# Side-chain substitutions in a nanobody designed against a Pseudomonas DUF416 protein

The target was a DUF416 family protein from Pseudomonas: MQALERIELYVALKSLDRLAGLQGPRALAVPRFCRDFIDQAWTCLAGGPAPDCEGLEAAIDAVVVDEQDATSAQVISNLYLYAFSDLLLYFEQGEGQSLECVQASIIDLHDYLAAQAFLERAGISDGVVLSPSQEQQIAADPVYARERQLLETDRLHAQQLGNWQVVITMR

The starting binder was a nanobody, numbered sequentially along its chain: EVQLVESGGGLVQAGESLRLSCAASGSTSRFPTMGWYRQPPGKQREGVAAIRGGWLISYAESVKGRFAISKANAKNTVYLQMNSLRPEDTAVYYCKVRQGFPDYWGQGTQVTVSS

Predicted starting complex, target first:
């Protein structure tokens, strides 16, 4: 694993752990197979064996729902699974581009959650095109803004690591 | 890089219909947030319709009941069905997609509605 890929994997895994830790109205039901794989990915980053990828693409396909037919909760689940699917693809194919897609999918999930919170707070239930000011309020959502700040913090911390075995204690 | 290909614009008579399409591609095939904007002659760009995650669908008040946004996930394509067109719908129509950051914009397609 190249040094840049280790940094991006660290950032992706930290973000996935924060998503799994969301509470209240943003809490996620993260499948056990996702949690187990992420634990294995942390071990791999620390110098341990590669994660077991067998059967996980089929497990993802069994859960993902066409968003045209999906509830809001199912859309949120899909967005999480898209991020997870890109992490899985990285370990299956070794493509660093997949780790960039993990981060993009996590950002899309936070945007969706922030938009829901904004619409609920504003009392908007239907068919309103959001103004640039309203889109700025969504982008300024405290949870969404904190995630963007933490991505930078995580990247800077990873750049300072000389010994990757310690990442388990930093998890 | 995200690449956007818009089509379906043209010249039509008032009361007719057009269907716009915008096909998106990039490093991922997933764009949960897609939308249509328009810029009428001499005016600022304004939102027309948007879709987030398949169920947060919104429309500008001036197009509600006449326009319908839809999405074909397998093709990463967003559509705008424009029915009962009026001369005031004349504009350059732009698609916008979001994949993390930043927003990506199409080059635009001209729609002209004659009376």

All structures and binding changes described here were computed predictions, not measurements.

## Trial 1: Q99R

Q99 sat in the binder's CDR3. The starting design could not be placed reliably on the target, so this glutamine had no assignable contacts.

In the Q99R variant, the binder's predicted hold on the target was stronger. The arginine formed a salt bridge with target D86 and lay against target A104. Its long, positively charged side chain probably gave the loop an anchor on an acidic helical surface. This variant became the reference, the best design so far and the basis for the next trial.

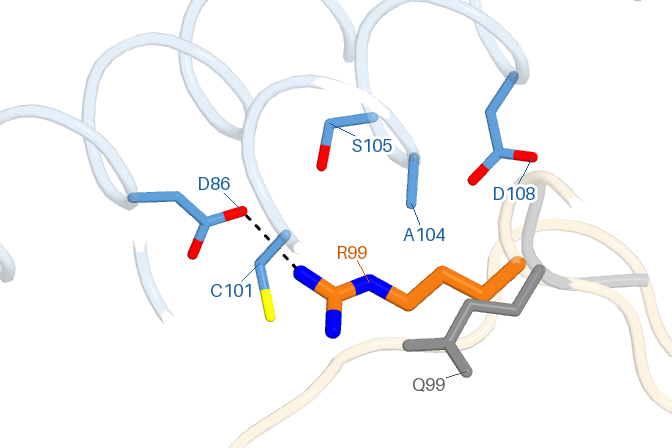
Q99R near target D86, A104 and D108, with the old side chain gray, the new one orange and target residues blue. Throughout, dashed lines are the polar contacts of just the one model drawn; the text follows the consensus of the predictions, so the two can differ.

## Trial 2: W55V+L56M+F101L

In CDR2, W55 rested on target E67, V75 and L79 and hydrogen-bonded to the E67 backbone, while L56 only grazed target Y112 and L119. In CDR3, F101 contacted target I107 and R148.

The W55V+L56M+F101L variant, set against the reference, was a stronger predicted binder. V55 met target V75 and Y112, M56 stretched across Y112, A115, Q116 and L119, and L101 kept I107. Flexible methionine may have followed the helix surface better than branched leucine, though no substitution could be credited alone. All three were carried forward.

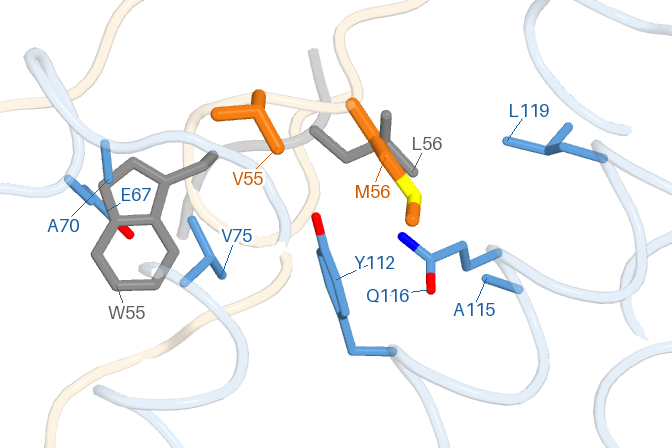
W55V and L56M beside target E67, V75, Y112, A115, Q116 and L119.

## Trial 3: P32G+G53A+R98K

P32 in CDR1 lay against target L79 and D108. G53 in CDR2 brushed target E67, V75 and Y112, and R98 in CDR3 formed salt bridges with target D111 and E135.

Relative to the reference, P32G+G53A+R98K made the nanobody a better predicted binder. The G32 backbone hydrogen-bonded to target D108, and A53 settled against target Y112. K98 lost both salt bridges, only skimming target D108, D111 and Y144. Glycine offers a backbone NH that proline lacks, and alanine adds a methyl group, so these gains may have outweighed that loss. The whole set entered the reference.

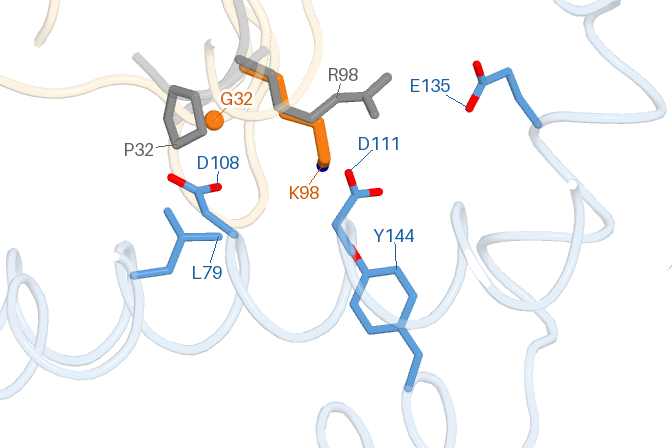
R98K and P32G with target L79, D108, D111, E135 and Y144.

## Trial 4: V55T

The binder's V55 nestled against target E67, V75 and Y112.

With V55T, the complex was predicted to form far less readily. T55 retained only target V75. Elsewhere, binder Y59 lost its backbone hydrogen bond to target G127, which binder K64 now touched. Threonine has nearly valine's shape but replaces a methyl with a hydroxyl, so this largely nonpolar patch probably suited a polar group poorly. Valine stayed.

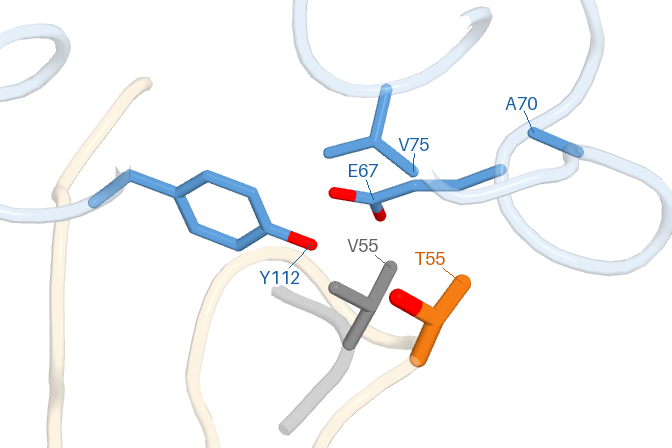
V55T among target E67, A70, V75 and Y112.

## Trial 5: G32I+V55I+M56L

The binder's G32 hydrogen-bonded through its backbone to target D108. V55 contacted target E67, V75 and Y112, and M56 lay on Y112 and L119.

In the prediction, G32I+V55I+M56L left the binder holding the target less tightly. I32 leaned on target L79, D108 and Y112 but lacked the hydrogen bond, while I55 and L56 made only glancing contacts. All three new side chains were hydrophobic, which suggested that fit mattered as well as nonpolar character. The reference was unchanged.

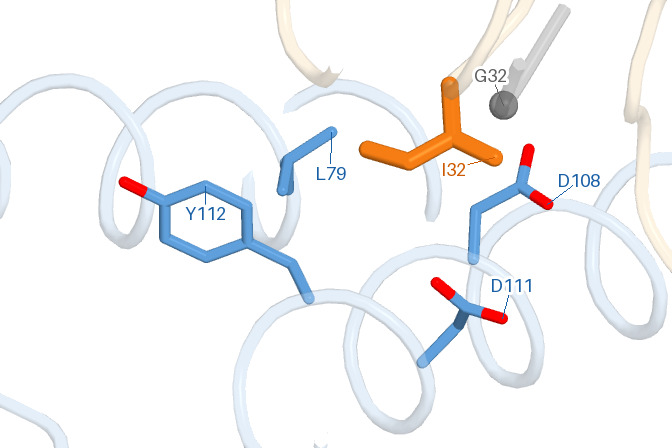
G32I next to target L79, D108, D111 and Y112.

## Trial 6: S58T+Y59A+G100L

In CDR2, S58 lay along the target's G127–V129 loop, and Y59 made backbone-to-backbone hydrogen bonds with G127 and V129. In CDR3, the G100 backbone bonded to target D108.

Relative to the reference, S58T+Y59A+G100L was predicted to bind far worse. T58 and A59 kept only slight contact with target V129, and L100 met target I107. Binder M56 gained target A115, but R99 lost its bonds to target D86 and S105, and L101 lost I107. Leucine may have crowded CDR3 while the other substitutions loosened the backbone pairing, although the effects could not be separated. None was kept.

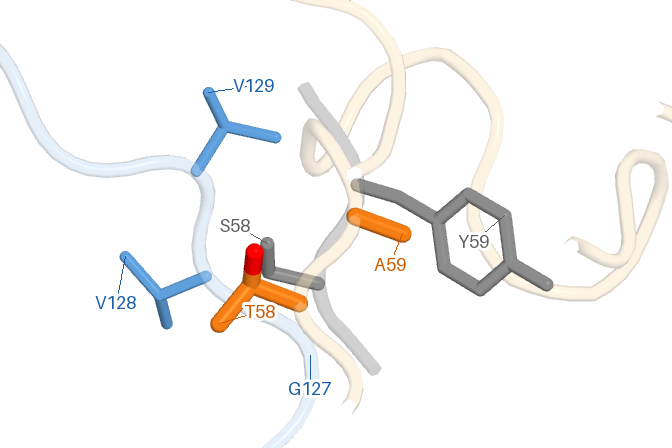
S58T and Y59A alongside target G127, V128 and V129.

## Trial 7: R52H

R52 in CDR2 formed salt bridges with target D111 and E135 and rested on target A115.

In the R52H variant, the binder's computed hold was far weaker. H52 made no consistent contact. Binder Y37 and K96 picked up target E135, but G32 lost its bond to D108 and V55 left V75. Histidine, shorter and mostly neutral, probably could not bridge the two carboxylates, and the surrounding interface shifted. Arginine was retained.

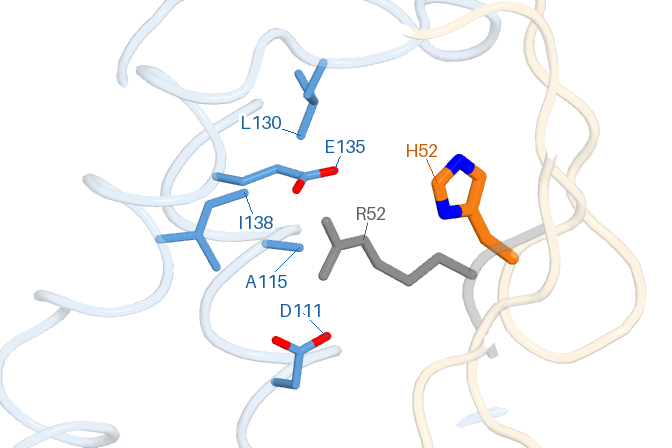
R52H with target D111, A115, L130, E135 and I138.

## Trial 8: A53G+V55W+R99Q

The binder's A53 touched target Y112, and V55 touched E67, V75 and Y112. By now R99 formed salt bridges with target D86 and D108, contacted A104 and S105, and hydrogen-bonded to S105.

The A53G+V55W+R99Q variant, which restored three starting residues, was a weaker predicted binder than the reference. W55 still reached target V75 and Y112, and binder M56 gained A115, but G53 and Q99 made only faint contacts. Losing the methyl group and the charge may both have contributed. The reference stood.

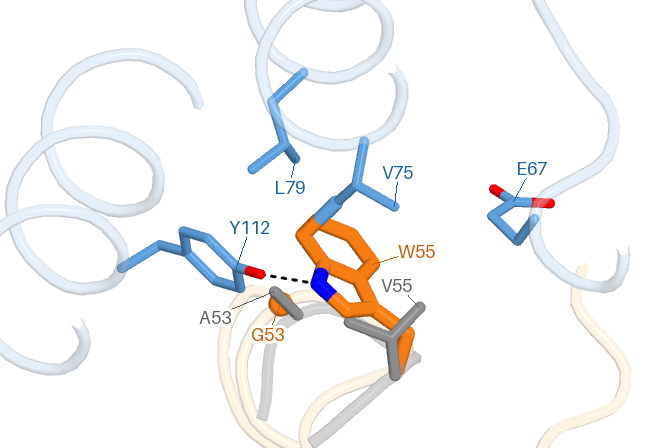
V55W and A53G near target E67, V75, L79 and Y112.

## Trial 9: R30P+M56L+R99L

R30 in CDR1 lay against target Y82. Binder M56 covered target Y112 and L119, and R99 engaged target D86, A104, S105 and D108.

Relative to the reference, R30P+M56L+R99L made the nanobody a far poorer predicted binder. No reliable binding geometry emerged, so new contacts could not be read. Leucine at 99 could not pair with the aspartates, and proline may have distorted CDR1, but with all three loops altered the cause remained uncertain. The variant was discarded.

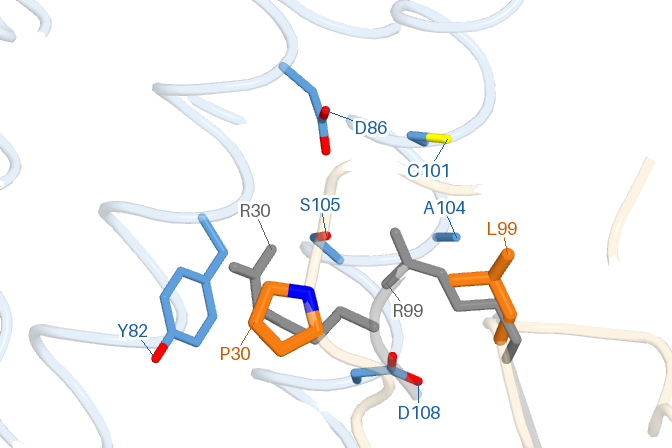
R99L and R30P with target Y82, D86, A104, S105 and D108.

## Trial 10: P102D

P102 in the binder's CDR3 had no lasting contact with the target.

With P102D, the complex was expected to form more readily. D102 made no lasting contact either, so contacts did not explain the gain. Removing proline's backbone constraint may have helped the loop position its neighboring residues. This variant became the reference.

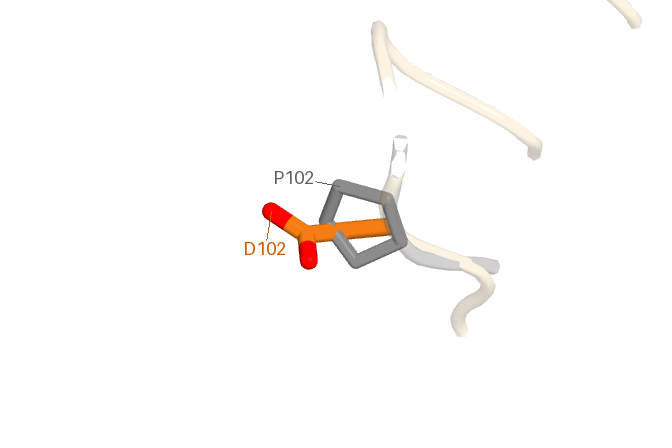
P102D, with no target residue close enough to be drawn.

## Trial 11: R99Q+G100A+L101F

Binder R99 bridged target D86 and D108, touched A104 and bonded to S105. The G100 backbone bonded to target D108, and L101 contacted target I107 and R148.

In the prediction, R99Q+G100A+L101F left the binder holding the target about as tightly. Q99 had no consistent partner and A100 grazed target I107, while F101 spread over target I107, Y144, R148 and L151. Binder M56 gained target D126, whereas R30 lost Y82, G32 lost D108 and framework K71 lost its salt bridge with E67. The broader aromatic contact may have offset these losses, so R99 was not indispensable in this setting. The reference was kept.

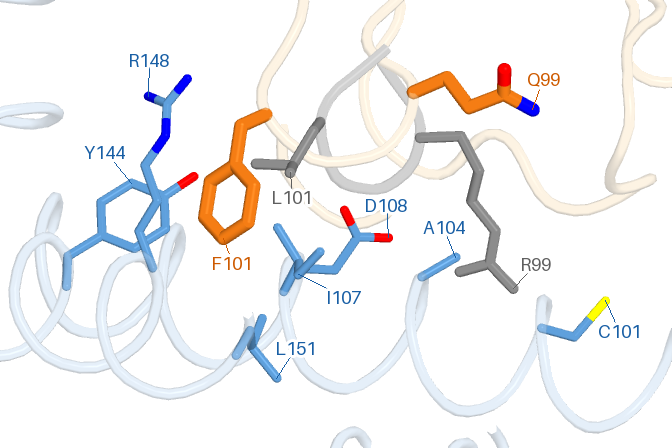
L101F and R99Q with target A104, I107, D108, Y144, R148 and L151.

## Trial 12: G32P+M56L+R99Q

The binder's G32 bonded to target D108, M56 lay on target Y112 and L119, and R99 held its contacts around target D86 and D108.

Relative to the reference, G32P+M56L+R99Q was predicted to bind worse. P32 touched target L79 and D108 without the hydrogen bond, L56 kept only Y112, and Q99 merely brushed C101, A104 and D108. Binder K71 again lost target E67. Unlike in trial 11, no enlarged contact at position 101 was there to compensate, which may explain the difference. These reversions were dropped.

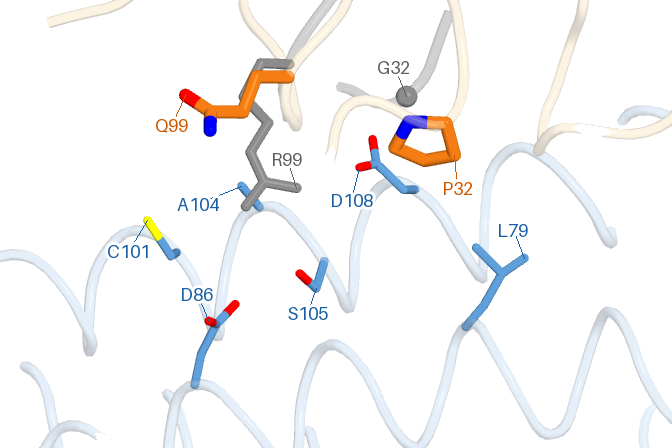
R99Q and G32P near target L79, D86, A104, S105 and D108.

## Trial 13: T33I

T33 in CDR1 made only marginal contact with target D111.

In the T33I variant, the binder's predicted hold was essentially unchanged. I33 touched target D111 just as lightly, so this side chain probably contributed little in either form. Threonine remained.

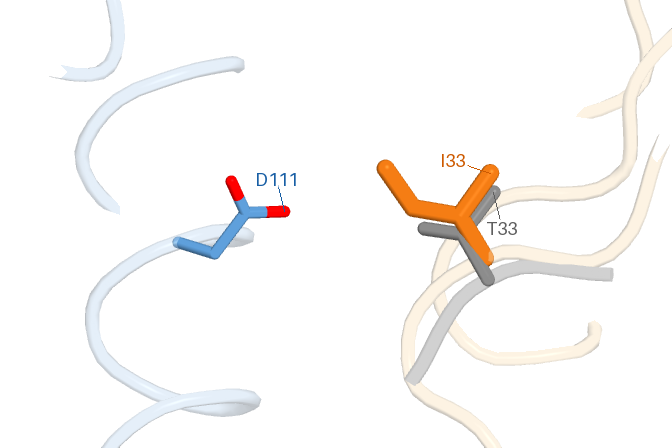
T33I beside target D111.

## Trial 14: D103E

D103 in the binder's CDR3 had no regular partner on the target.

The D103E variant, set against the reference, was a roughly equivalent predicted binder. E103 found no partner either. Lengthening a side chain away from the target while preserving its charge presumably changed little. Aspartate stayed.

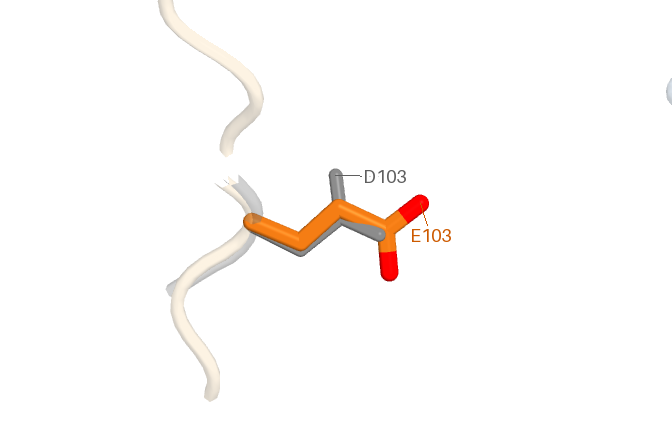
D103E, with no target residue within drawing range.

## Trial 15: S29G

S29 in CDR1 made no sustained contact with the target.

Relative to the reference, S29G gave a binder of about equal predicted strength. G29 grazed target C101. Binder R99 lost its bonds to target D86, S105 and D108, while K98 gained a salt bridge with D108 and K64 a hydrogen bond to the G127 backbone. These exchanges may have balanced out. Serine was kept.

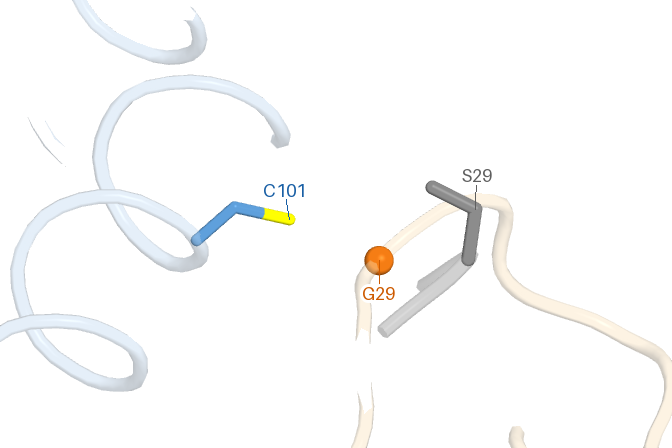
S29G near target C101.

## What the predictions favored

The best design came from trial 10 and carried P32G+G53A+W55V+L56M+R98K+Q99R+F101L+P102D. It had a confidently modelled interface and was predicted to bind far better than the start.

Its sequence was: EVQLVESGGGLVQAGESLRLSCAASGSTSRFGTMGWYRQPPGKQREGVAAIRAGVMISYAESVKGRFAISKANAKNTVYLQMNSLRPEDTAVYYCKVKRGLDDYWGQGTQVTVSS

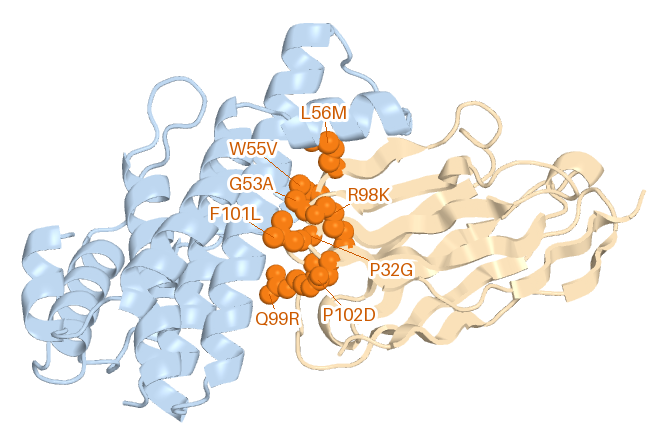
The final complex, with the target pale blue, the binder pale orange and side chains that differ from the start as orange spheres.

The predictions favored long, positive side chains facing the target's acidic helices. Binder R52, bridging target D111 and E135, had the clearest support. R99 at target D86 and D108 also helped, although some variants lost its salt bridges at no predicted cost. Binder glycines 32 and 100 offered backbone hydrogen bonds to target D108.

The target's V75, L79, Y112 and L119 surface favored well-fitted nonpolar groups: alanine at binder position 53, valine at 55 and methionine at 56, with only valine tested by a single substitution. Binder position 101 accommodated leucine or phenylalanine against target I107. Binder S58 and Y59 lined the target's G127–V129 loop, while R30 on target Y82 and K71 at target E67 completed the interface. Away from the contacts, aspartate was preferred to proline at binder position 102.

The predictions argued most directly against histidine at binder position 52 and a polar threonine at 55. Combined substitutions also counseled caution about bulky residues at 32 or 100, disturbing 58 and 59, and pairing proline at 30 with leucine at 99.